Mutating a minibinder against a bacterial 7TM-DISM domain

The binder covers a largely hydrophobic surface of beta strands, bordered by loops and part of a helix, on a bacterial 7TM-DISM receptor extracellular domain-containing protein. The binder itself is helical and 94 residues long.

Target sequence, possibly one domain of the full protein: MLAGLTFQSILATGSQELGDGKGPDGAGLFDLFFDNIDLPGFVDRPALLLLATKNVHLDMNFITINAPRTVTTQSYEQTKDQDWFVWRILPNPSDTWILQTHLIPSGKLGTTRNTIGIHTRNEQGRQARVRDAFSVARIFLMYHGSQ

Starting binder: VSPAALKAMKKMINKMMDQFPKDIKKSMKKNKGSTALLIIVVLATLSDDKKERKKALKELKKLVKKAEKTGDKQFTAIAQTMLINAKENSKFLN

Here is the predicted structure of the unmutated complex.
């Protein structure tokens, strides 16, 4: 079981801010994407995404794995039958880092060119100027690799 | 969970923890054995084997209760979040 379990560091240094109003448009980032993720030796078994968060006040924020750019928090019921994944980010309104874990079922990741998205939305789940402002830090993907 | 598997997971956790923010790192280092077991059990909740998934969810609930008894609020929040994620993901399994 644990033989061949490995991990990939997705966010290598520092932290990223979503919704903080400091972006080029004065709104901050609504969507943060990490593209072109390769998983050497990937075996299609369940994986675990580890994500450090703080100041998550609302419950409409979400992660995506290889998903269409049009998905929302309402899309996670649809992900059951798709080759992509969407799941909500749990609130943690504290200015203290916590670690969230997101179980990624088989069929959602591939060996090459994976995309992970982190998304902020307002209380109605929309991209609006008033939305959640939260921080993400290191992102790790634990997966089964061939021996 | 075999002792060898737990030892291997602890080693992997140590490598990852050096990269996390200091307050997460401190909390998980204090609870290194429980952290490794939590992650192993969380991965088992998505096993293809229905019996293994049910056993893993039961064990995860026990580990969260153990975390609550430590008095470490940050570690407890991490463990509770893992349980909530696992329960939500189980809705999509047969």
């Amino acid at each position: 079981m644990l033989a061949g379990l490995t991990f990939q560091s997705i966010l290598a240094t520092g932290s990223q801010e979503l919704g903080d109003g400091k972006g080029p448009d004065g709104a901050g980032l609504f969507d943060l994407f990490f593209d072109n993720i390769d998983l050497p030796g990937f075996v299609d078994r369940p994986a675990l995404l580890l994500l450090a968060t703080k100041n998550v006040h609302l419950d409409m924020n979400f992660i995506t794995i290889n998903a269409p750019r049009t998905v929302t928090t309402q899309s996670y019921e649809q992900t059951k039958d798709q080759d992509w994944f969407v799941w909500r980010i749990l609130p943690n309104p504290s200015d203290t880092w916590i670690l969230q874990t997101h179980l990624i079922p088989s069929g959602k990741l591939g060996t090459t060119r994976n995309t992970i998205g982190i998304h902020t939305r307002n209380e109605q789940g929309r991209q609006a100027r008033v939305r959640d402002a939260f921080s993400v830090a290191r992102i790790f993907l634990m997966y089964h690799g061939s021996q | 969970v075999s002792p060898a598997a737990l030892k291997a997971m602890k080693k992997m956790i140590n490598k990852m923890m050096d990269q996390f923010p200091k307050d997460i790192k401190k909390s998980m280092k204090k609870n290194k054995g429980s952290t490794a077991l939590l992650i192993i059990v969380v991965l088992a909740t998505l096993s293809d084997d229905k019996k293994e998934r049910k056993k893993a969810l039961k064990e995860l609930k026990k580990l969260v209760k153990k975390a609550e008894k430590t008095g470490d609020k940050q570690f407890t929040a991490i463990a509770q979040t893992m349980l909530i994620n696992a329960k939500e993901n189980s809705k999509f399994l047969n």

Nothing here is measured; all structures and outcomes come from a structure prediction model. Each variant is made from, and compared with, the best design so far, called the parent. Mutations are always in the binder.

The first variant is E88Q/F92L, in helix 5. Glu88 hydrogen-bonds to target Trp87 and forms a salt bridge with target Arg88, while Phe92 rests on target Tyr76, Glu77, Lys80 and Trp87. By the score it is level with the parent, which stays. Gln88 still touches Trp87 but loses both polar bonds, and Leu92 meets target Lys80, Phe85, Trp87 and Pro105. The salt bridge looks dispensable, and an aliphatic side chain seems able to replace the ring.

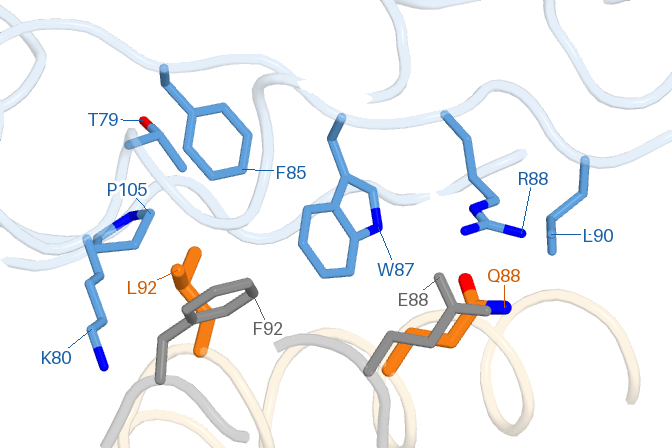
E88Q/F92L near target Lys80, Trp87 and Arg88, with old side chains gray, new ones orange and target residues blue. Throughout, dashed lines are the polar contacts of just the one model drawn; the text counts only contacts that most of the models share.

A5F/I39V changes Ala5 in helix 1, which touches target Leu2, and Ile39 in helix 3, which touches target Met142. The variant is inferior by the score. Both contacts survive and Val39 adds target Leu48, although binder Asn85 leaves target Thr101. These contacts do not clearly explain the decline.

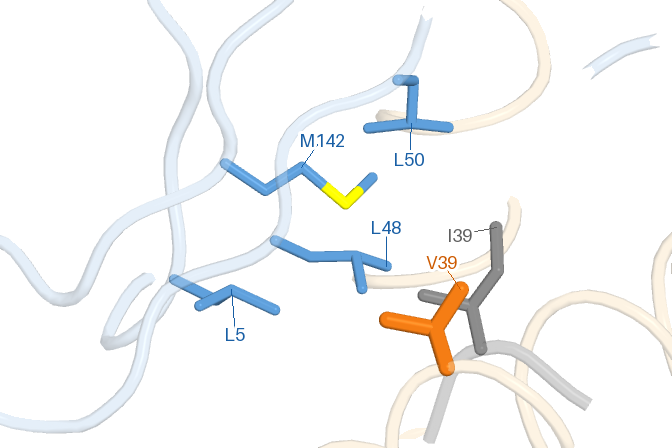
I39V beside target Leu5, Leu48, Leu50 and Met142.

I78Y/E88Q/F92L combines the earlier pair near target Trp87 with a mutation of Ile78, which lies in helix 5 against target Leu99. By the score, the combination is inferior. Tyr78 reaches target Thr101 as well as Leu99, while binder Asn85 and Asn89 lose their packing against target Thr101 and Leu103. Since the pair alone is neutral, the tyrosine is the likely cause, perhaps because its bulk unseats the helix.

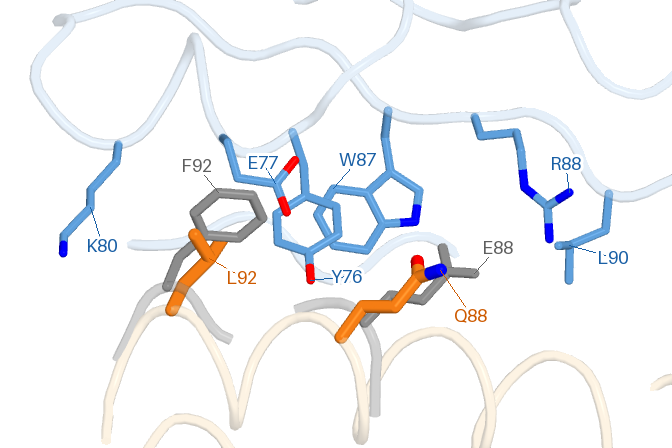
E88Q/F92L with target Tyr76, Glu77, Trp87 and Arg88.

In I40F/L46M/E88Q, the residues replaced are Ile40 and Leu46 of helix 3, along with Glu88. Ile40 touches target Leu2, Leu46 target Pro46 and Leu103, and Glu88 target Trp87 and Arg88. The score is essentially unchanged, and the parent stays. Phe40 moves to target Leu5, Met46 adds target Pro105, and Gln88 keeps the hydrogen bond without the salt bridge. Both helix 3 positions appear to tolerate these other hydrophobic shapes.

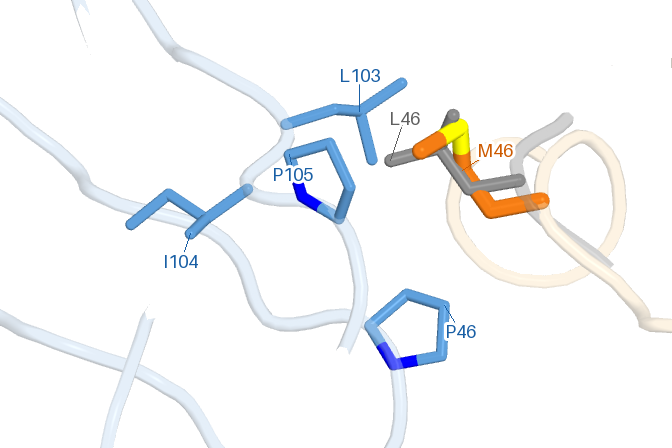
L46M beside target Pro46, Leu103 and Pro105.

M17I/Q19L alters helix 1. Met17 has no lasting contact with the target, while Gln19 lies on target Phe140 and makes a backbone hydrogen bond to target Arg138. This variant is superior by the score and becomes the parent. Leu19 keeps both interactions and Ile17 stays off the interface. Elsewhere, helix 3 gains target Pro46, Ala47 and Leu48, and binder Asp23 releases target Trp97. Leucine plausibly suits the Phe140 ring better than a polar amide does, but the two mutations cannot be separated.

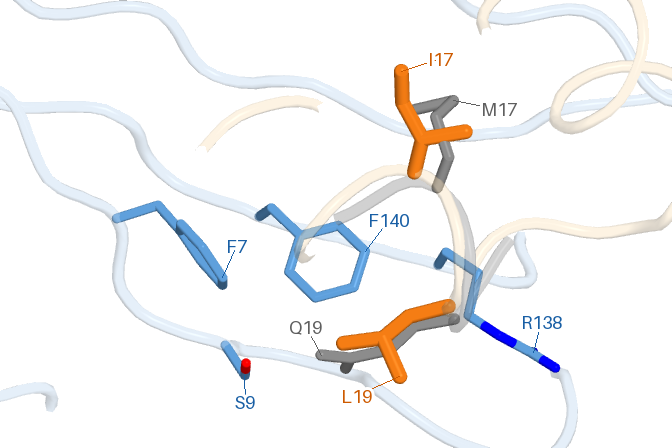
M17I/Q19L with target Phe7, Ser9, Arg138 and Phe140.

L6R/K7L/F20D replaces Leu6 and Lys7, both off the interface in helix 1, and Phe20, a loop residue nestled among target Leu50, Leu99, Arg138 and Phe140. The result is far inferior by the score. The binder can no longer be placed reliably, so there are no new contacts to read. Putting a carboxylate where a ring covers hydrophobic side chains is the likeliest cost.

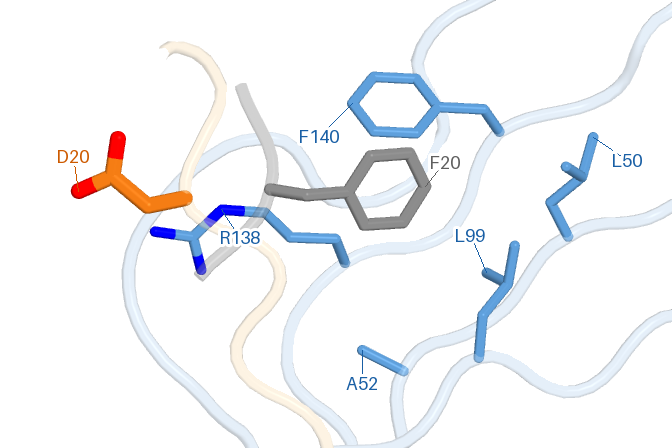
F20D laid onto the parent's pose, near target Leu50, Leu99, Arg138 and Phe140.

Next is L19F/M82Y. Leu19 contacts target Phe140 and Arg138, and Met82 in helix 5 touches target Thr101. By the score this variant is inferior by a wide margin. Phe19 retains its partners and adds target Ala12, while Tyr82 stays on Thr101. The larger rings may strain the fit, but the contacts do not account for so large a drop.

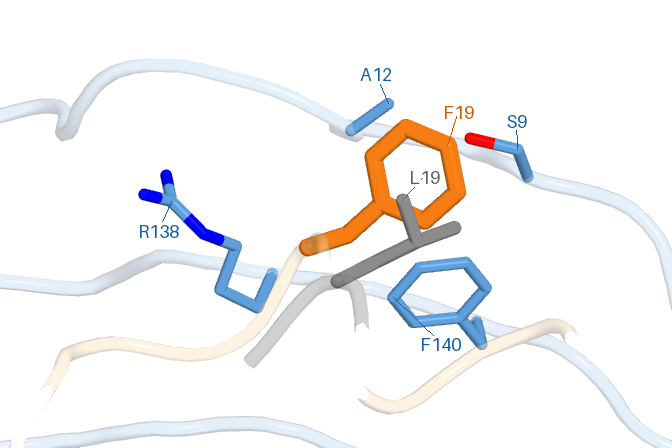
L19F beside target Ala12, Arg138 and Phe140.

M16I/L19D/I78N changes Met16 in helix 1, which spans target Phe7, Leu50, Phe140 and Met142, together with Leu19 on target Phe140 and Ile78 on target Leu99. It proves inferior by the score. Ile16 no longer reaches Leu50 or Met142, Asp19 sets a charge against Phe140, and Asn78 adds a hydrogen bond to the Leu99 backbone. That bond probably cannot repay the lost hydrophobic cover.

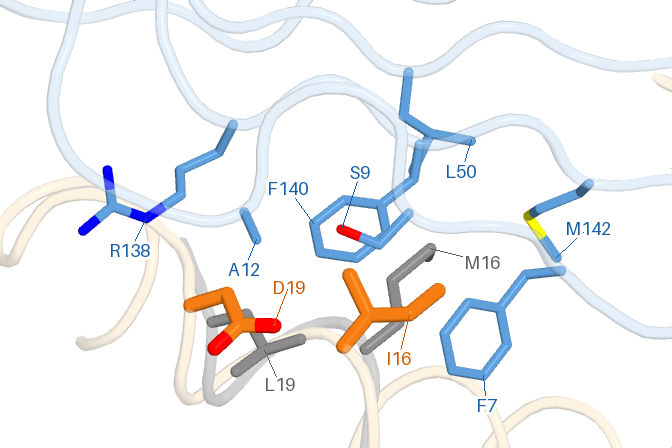
M16I/L19D with target Phe7, Leu50, Phe140 and Met142.

L46I/F92A acts on Leu46, which touches target Pro46, Leu103 and Pro105, and Phe92, which in this parent touches target Tyr76, Glu77 and Lys80. The score marks it as inferior. Ile46 loses Pro105, and Ala92 keeps only Tyr76, now with a backbone hydrogen bond. Shorter reach at either position could be responsible.

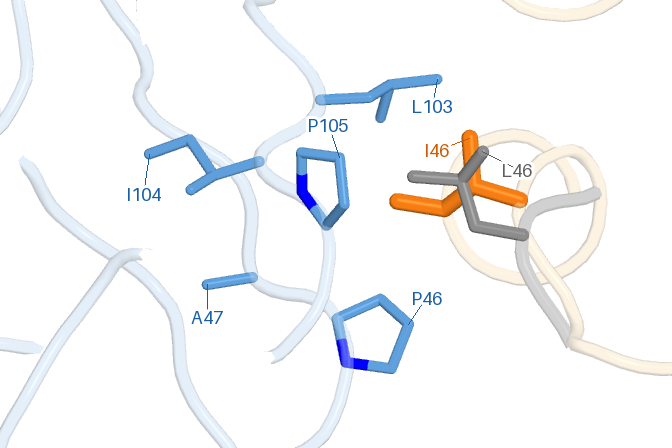
L46I beside target Pro46, Leu103 and Pro105.

I24L/V42I/F92I spans three helices. Ile24 in helix 2 contacts target Ala52, Trp97, Ile98 and Leu99; Val42 in helix 3 contacts target Leu48 and Leu103; Phe92 lies on target Tyr76, Glu77 and Lys80. The variant is superior by the score, and all three mutations carry forward. The binder shifts on the target, leaving Leu24 on Trp97 and Ile42 on target Met142. Ile92 settles among target Tyr76, Phe85, Trp87, Leu103 and Pro105. Trading charged neighbors for hydrophobic ones should suit a nonpolar residue, though the shift prevents crediting any one mutation.

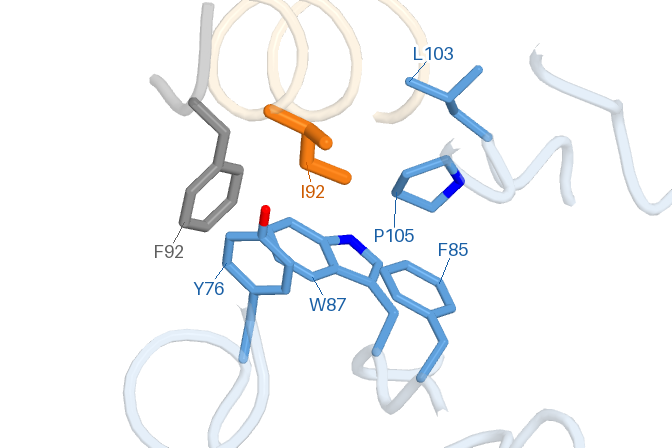
F92I near target Tyr76, Phe85, Trp87 and Leu103, with the old binder laid onto the new pose.

I42W/I78K replaces Ile42, on target Met142, and Ile78, now on target Ile98. By the score it is greatly inferior. The prediction yields no dependable arrangement of the complex. Tryptophan may be too large for the space over the strands, and lysine brings a charge to a hydrophobic contact; either could suffice.

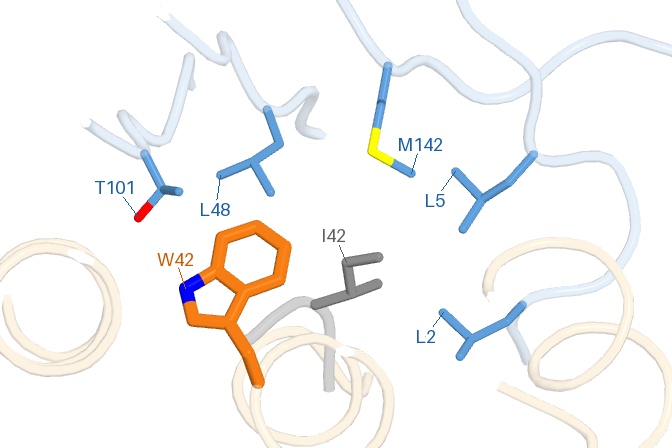
I42W laid onto the parent's pose, near target Leu5, Leu48, Thr101 and Met142.

L38F/I42V lies within helix 3, where Leu38 only grazes target Leu99 and Ile42 meets target Met142. This pair is far inferior by the score. Phe38 finds no stable partner, Val42 returns to target Leu48 and Leu103, and the salt bridge from binder Asp48 to target Arg45 disappears. Earlier parents carry valine at 42, so suspicion falls more on Phe38, which may disturb the binder's own packing.

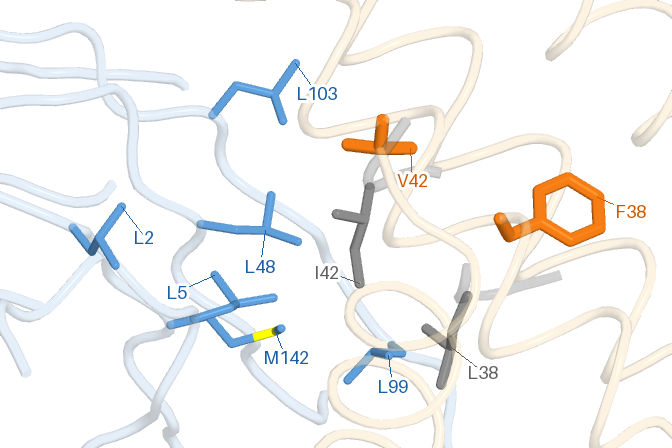
L38F/I42V with target Leu48, Leu99, Leu103 and Met142.

I40L/N89H changes Ile40, off the interface in this parent, and Asn89 in helix 5, which touches target Leu103 and hydrogen-bonds to the backbone of target Thr101 and Leu103. Superior by the score, it becomes the parent. Leu40 also stays clear of the target. His89 gives up the Thr101 bond, keeps its interactions with Leu103 and adds target Trp87 and His102. An imidazole offers both a hydrogen bond and a flat packing face, which may explain the gain, although Leu40 could contribute indirectly.

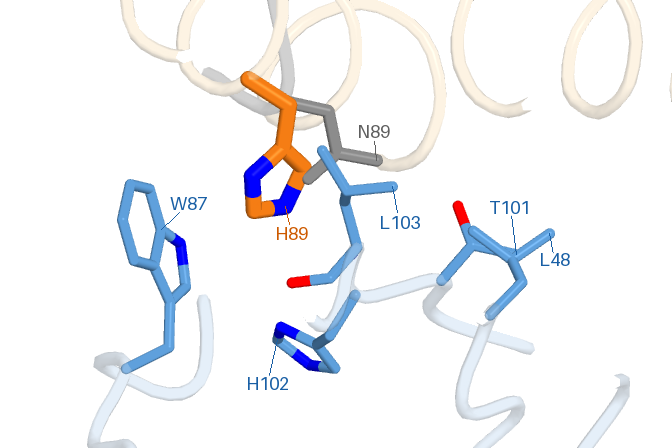
N89H beside target Trp87, Thr101, His102 and Leu103.

In F20D/H89Q, the old residues are Phe20, against target Leu99 and Phe140, and His89, against target Trp87, His102 and Leu103. The variant comes out inferior by the score. Gln89 preserves the histidine's contacts. Asp20 exchanges its hydrophobic partners for hydrogen bonds with target Gly14 and Arg138, so loss of the phenyl ring is the more probable cause, consistent with the earlier F20D variant.

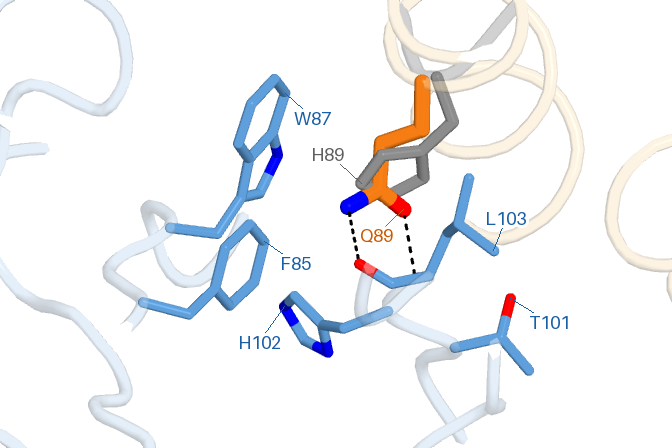
H89Q beside target Trp87, His102 and Leu103.

V41L/Q74A alters Val41 in helix 3, which touches target Thr101, and Gln74 in helix 5, which touches target Thr96 and hydrogen-bonds to the backbone of target Trp97. The score places it as far inferior. Leu41 loses Thr101 despite its greater size, and Ala74 merely brushes Trp97. A missing polar anchor and a poorly fitting leucine are both plausible reasons.

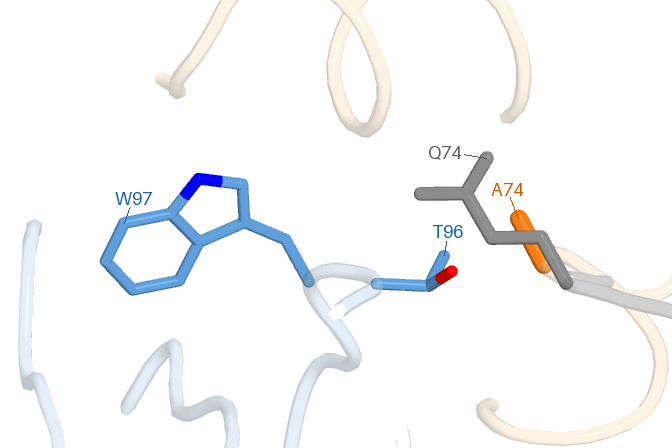
Q74A beside target Thr96 and Trp97.

M9I/I42V replaces Met9 in helix 1, on target Leu5, and Ile42, on target Met142. Variant and parent are comparable by the score, so the parent stays. Ile9 moves to target Leu2 and Val42 holds Met142. Either small branched residue seems acceptable at 42, which strengthens the case against Phe38 in L38F/I42V.

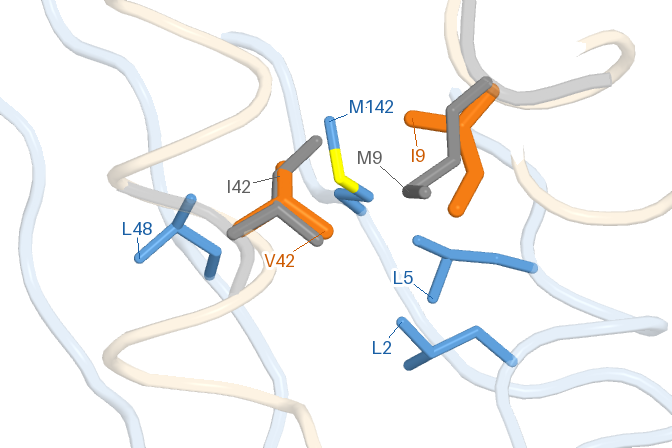
M9I/I42V with target Leu2, Leu5, Leu48 and Met142.

I42F/L43D/L46H changes one face of helix 3. Ile42 touches target Met142, Leu43 skims target Leu2, and Leu46 covers target Leu5, Pro46 and Ala47. By the score, the variant is much inferior. Phe42 moves to target Leu5 and Leu48, Asp43 remains marginal, and His46 keeps only Pro46. Extra bulk and two polar groups probably suit this nonpolar patch poorly, though their shares are unknown.

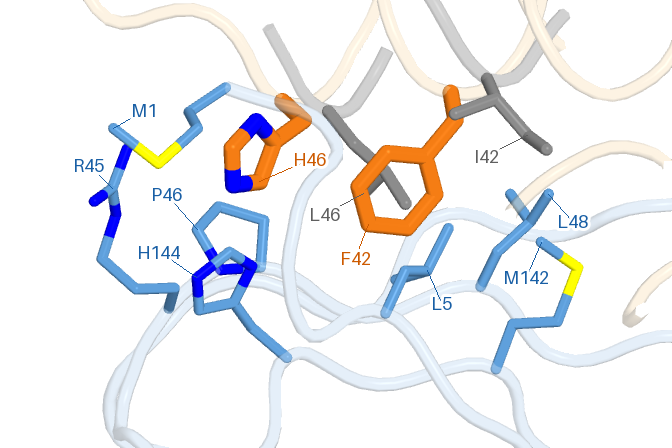
I42F/L46H with target Leu5, Pro46, Leu48 and Met142.

The best design overall carries M17I/Q19L/I24L/I40L/V42I/N89H/F92I. It is far superior to the start by the score, and its interface is predicted with confidence.

Final binder: VSPAALKAMKKMINKMIDLFPKDLKKSMKKNKGSTALLILVILATLSDDKKERKKALKELKKLVKKAEKTGDKQFTAIAQTMLINAKEHSKILN

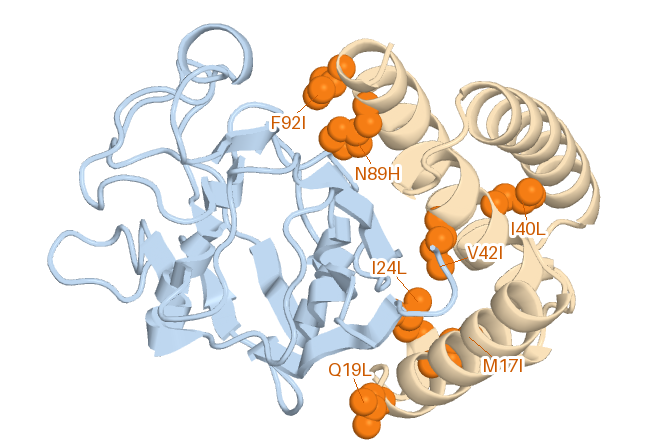
The final complex, with the target pale blue, the binder pale orange and side chains that differ from the start as orange spheres.

The predictions favor a binder that covers the target's strands with closely fitted hydrophobic side chains, though most individual preferences are inferred from grouped mutations. Around target Phe7, Leu50 and Phe140, they favor long methionines at binder positions 12 and 16, leucine at 19 and phenylalanine at 20. In helix 3 they favor valine at 41 against target Thr101, isoleucine or valine at 42 near target Met142, and leucine or methionine at 46 over target Pro46.

Along helix 5, the favored pattern pairs packing with hydrogen bonds to the target's backbone: binder Gln74 to target Trp97, binder Asn85 to target Thr101, and binder His89 to target Leu103. Isoleucine suits position 78, and position 92 favors a substantial hydrophobic side chain near target Tyr76 and Trp87. The charge at binder position 88 appears optional.

The predictions disfavor charged or polar replacements at binder positions 19, 20, 46 and 78, even where a new hydrogen bond forms, and truncation to alanine at 74 or 92. Aromatic rings at 19, 38, 42, 78 and 82 appear only in inferior variants, so aliphatic side chains or methionine are the safer choice there.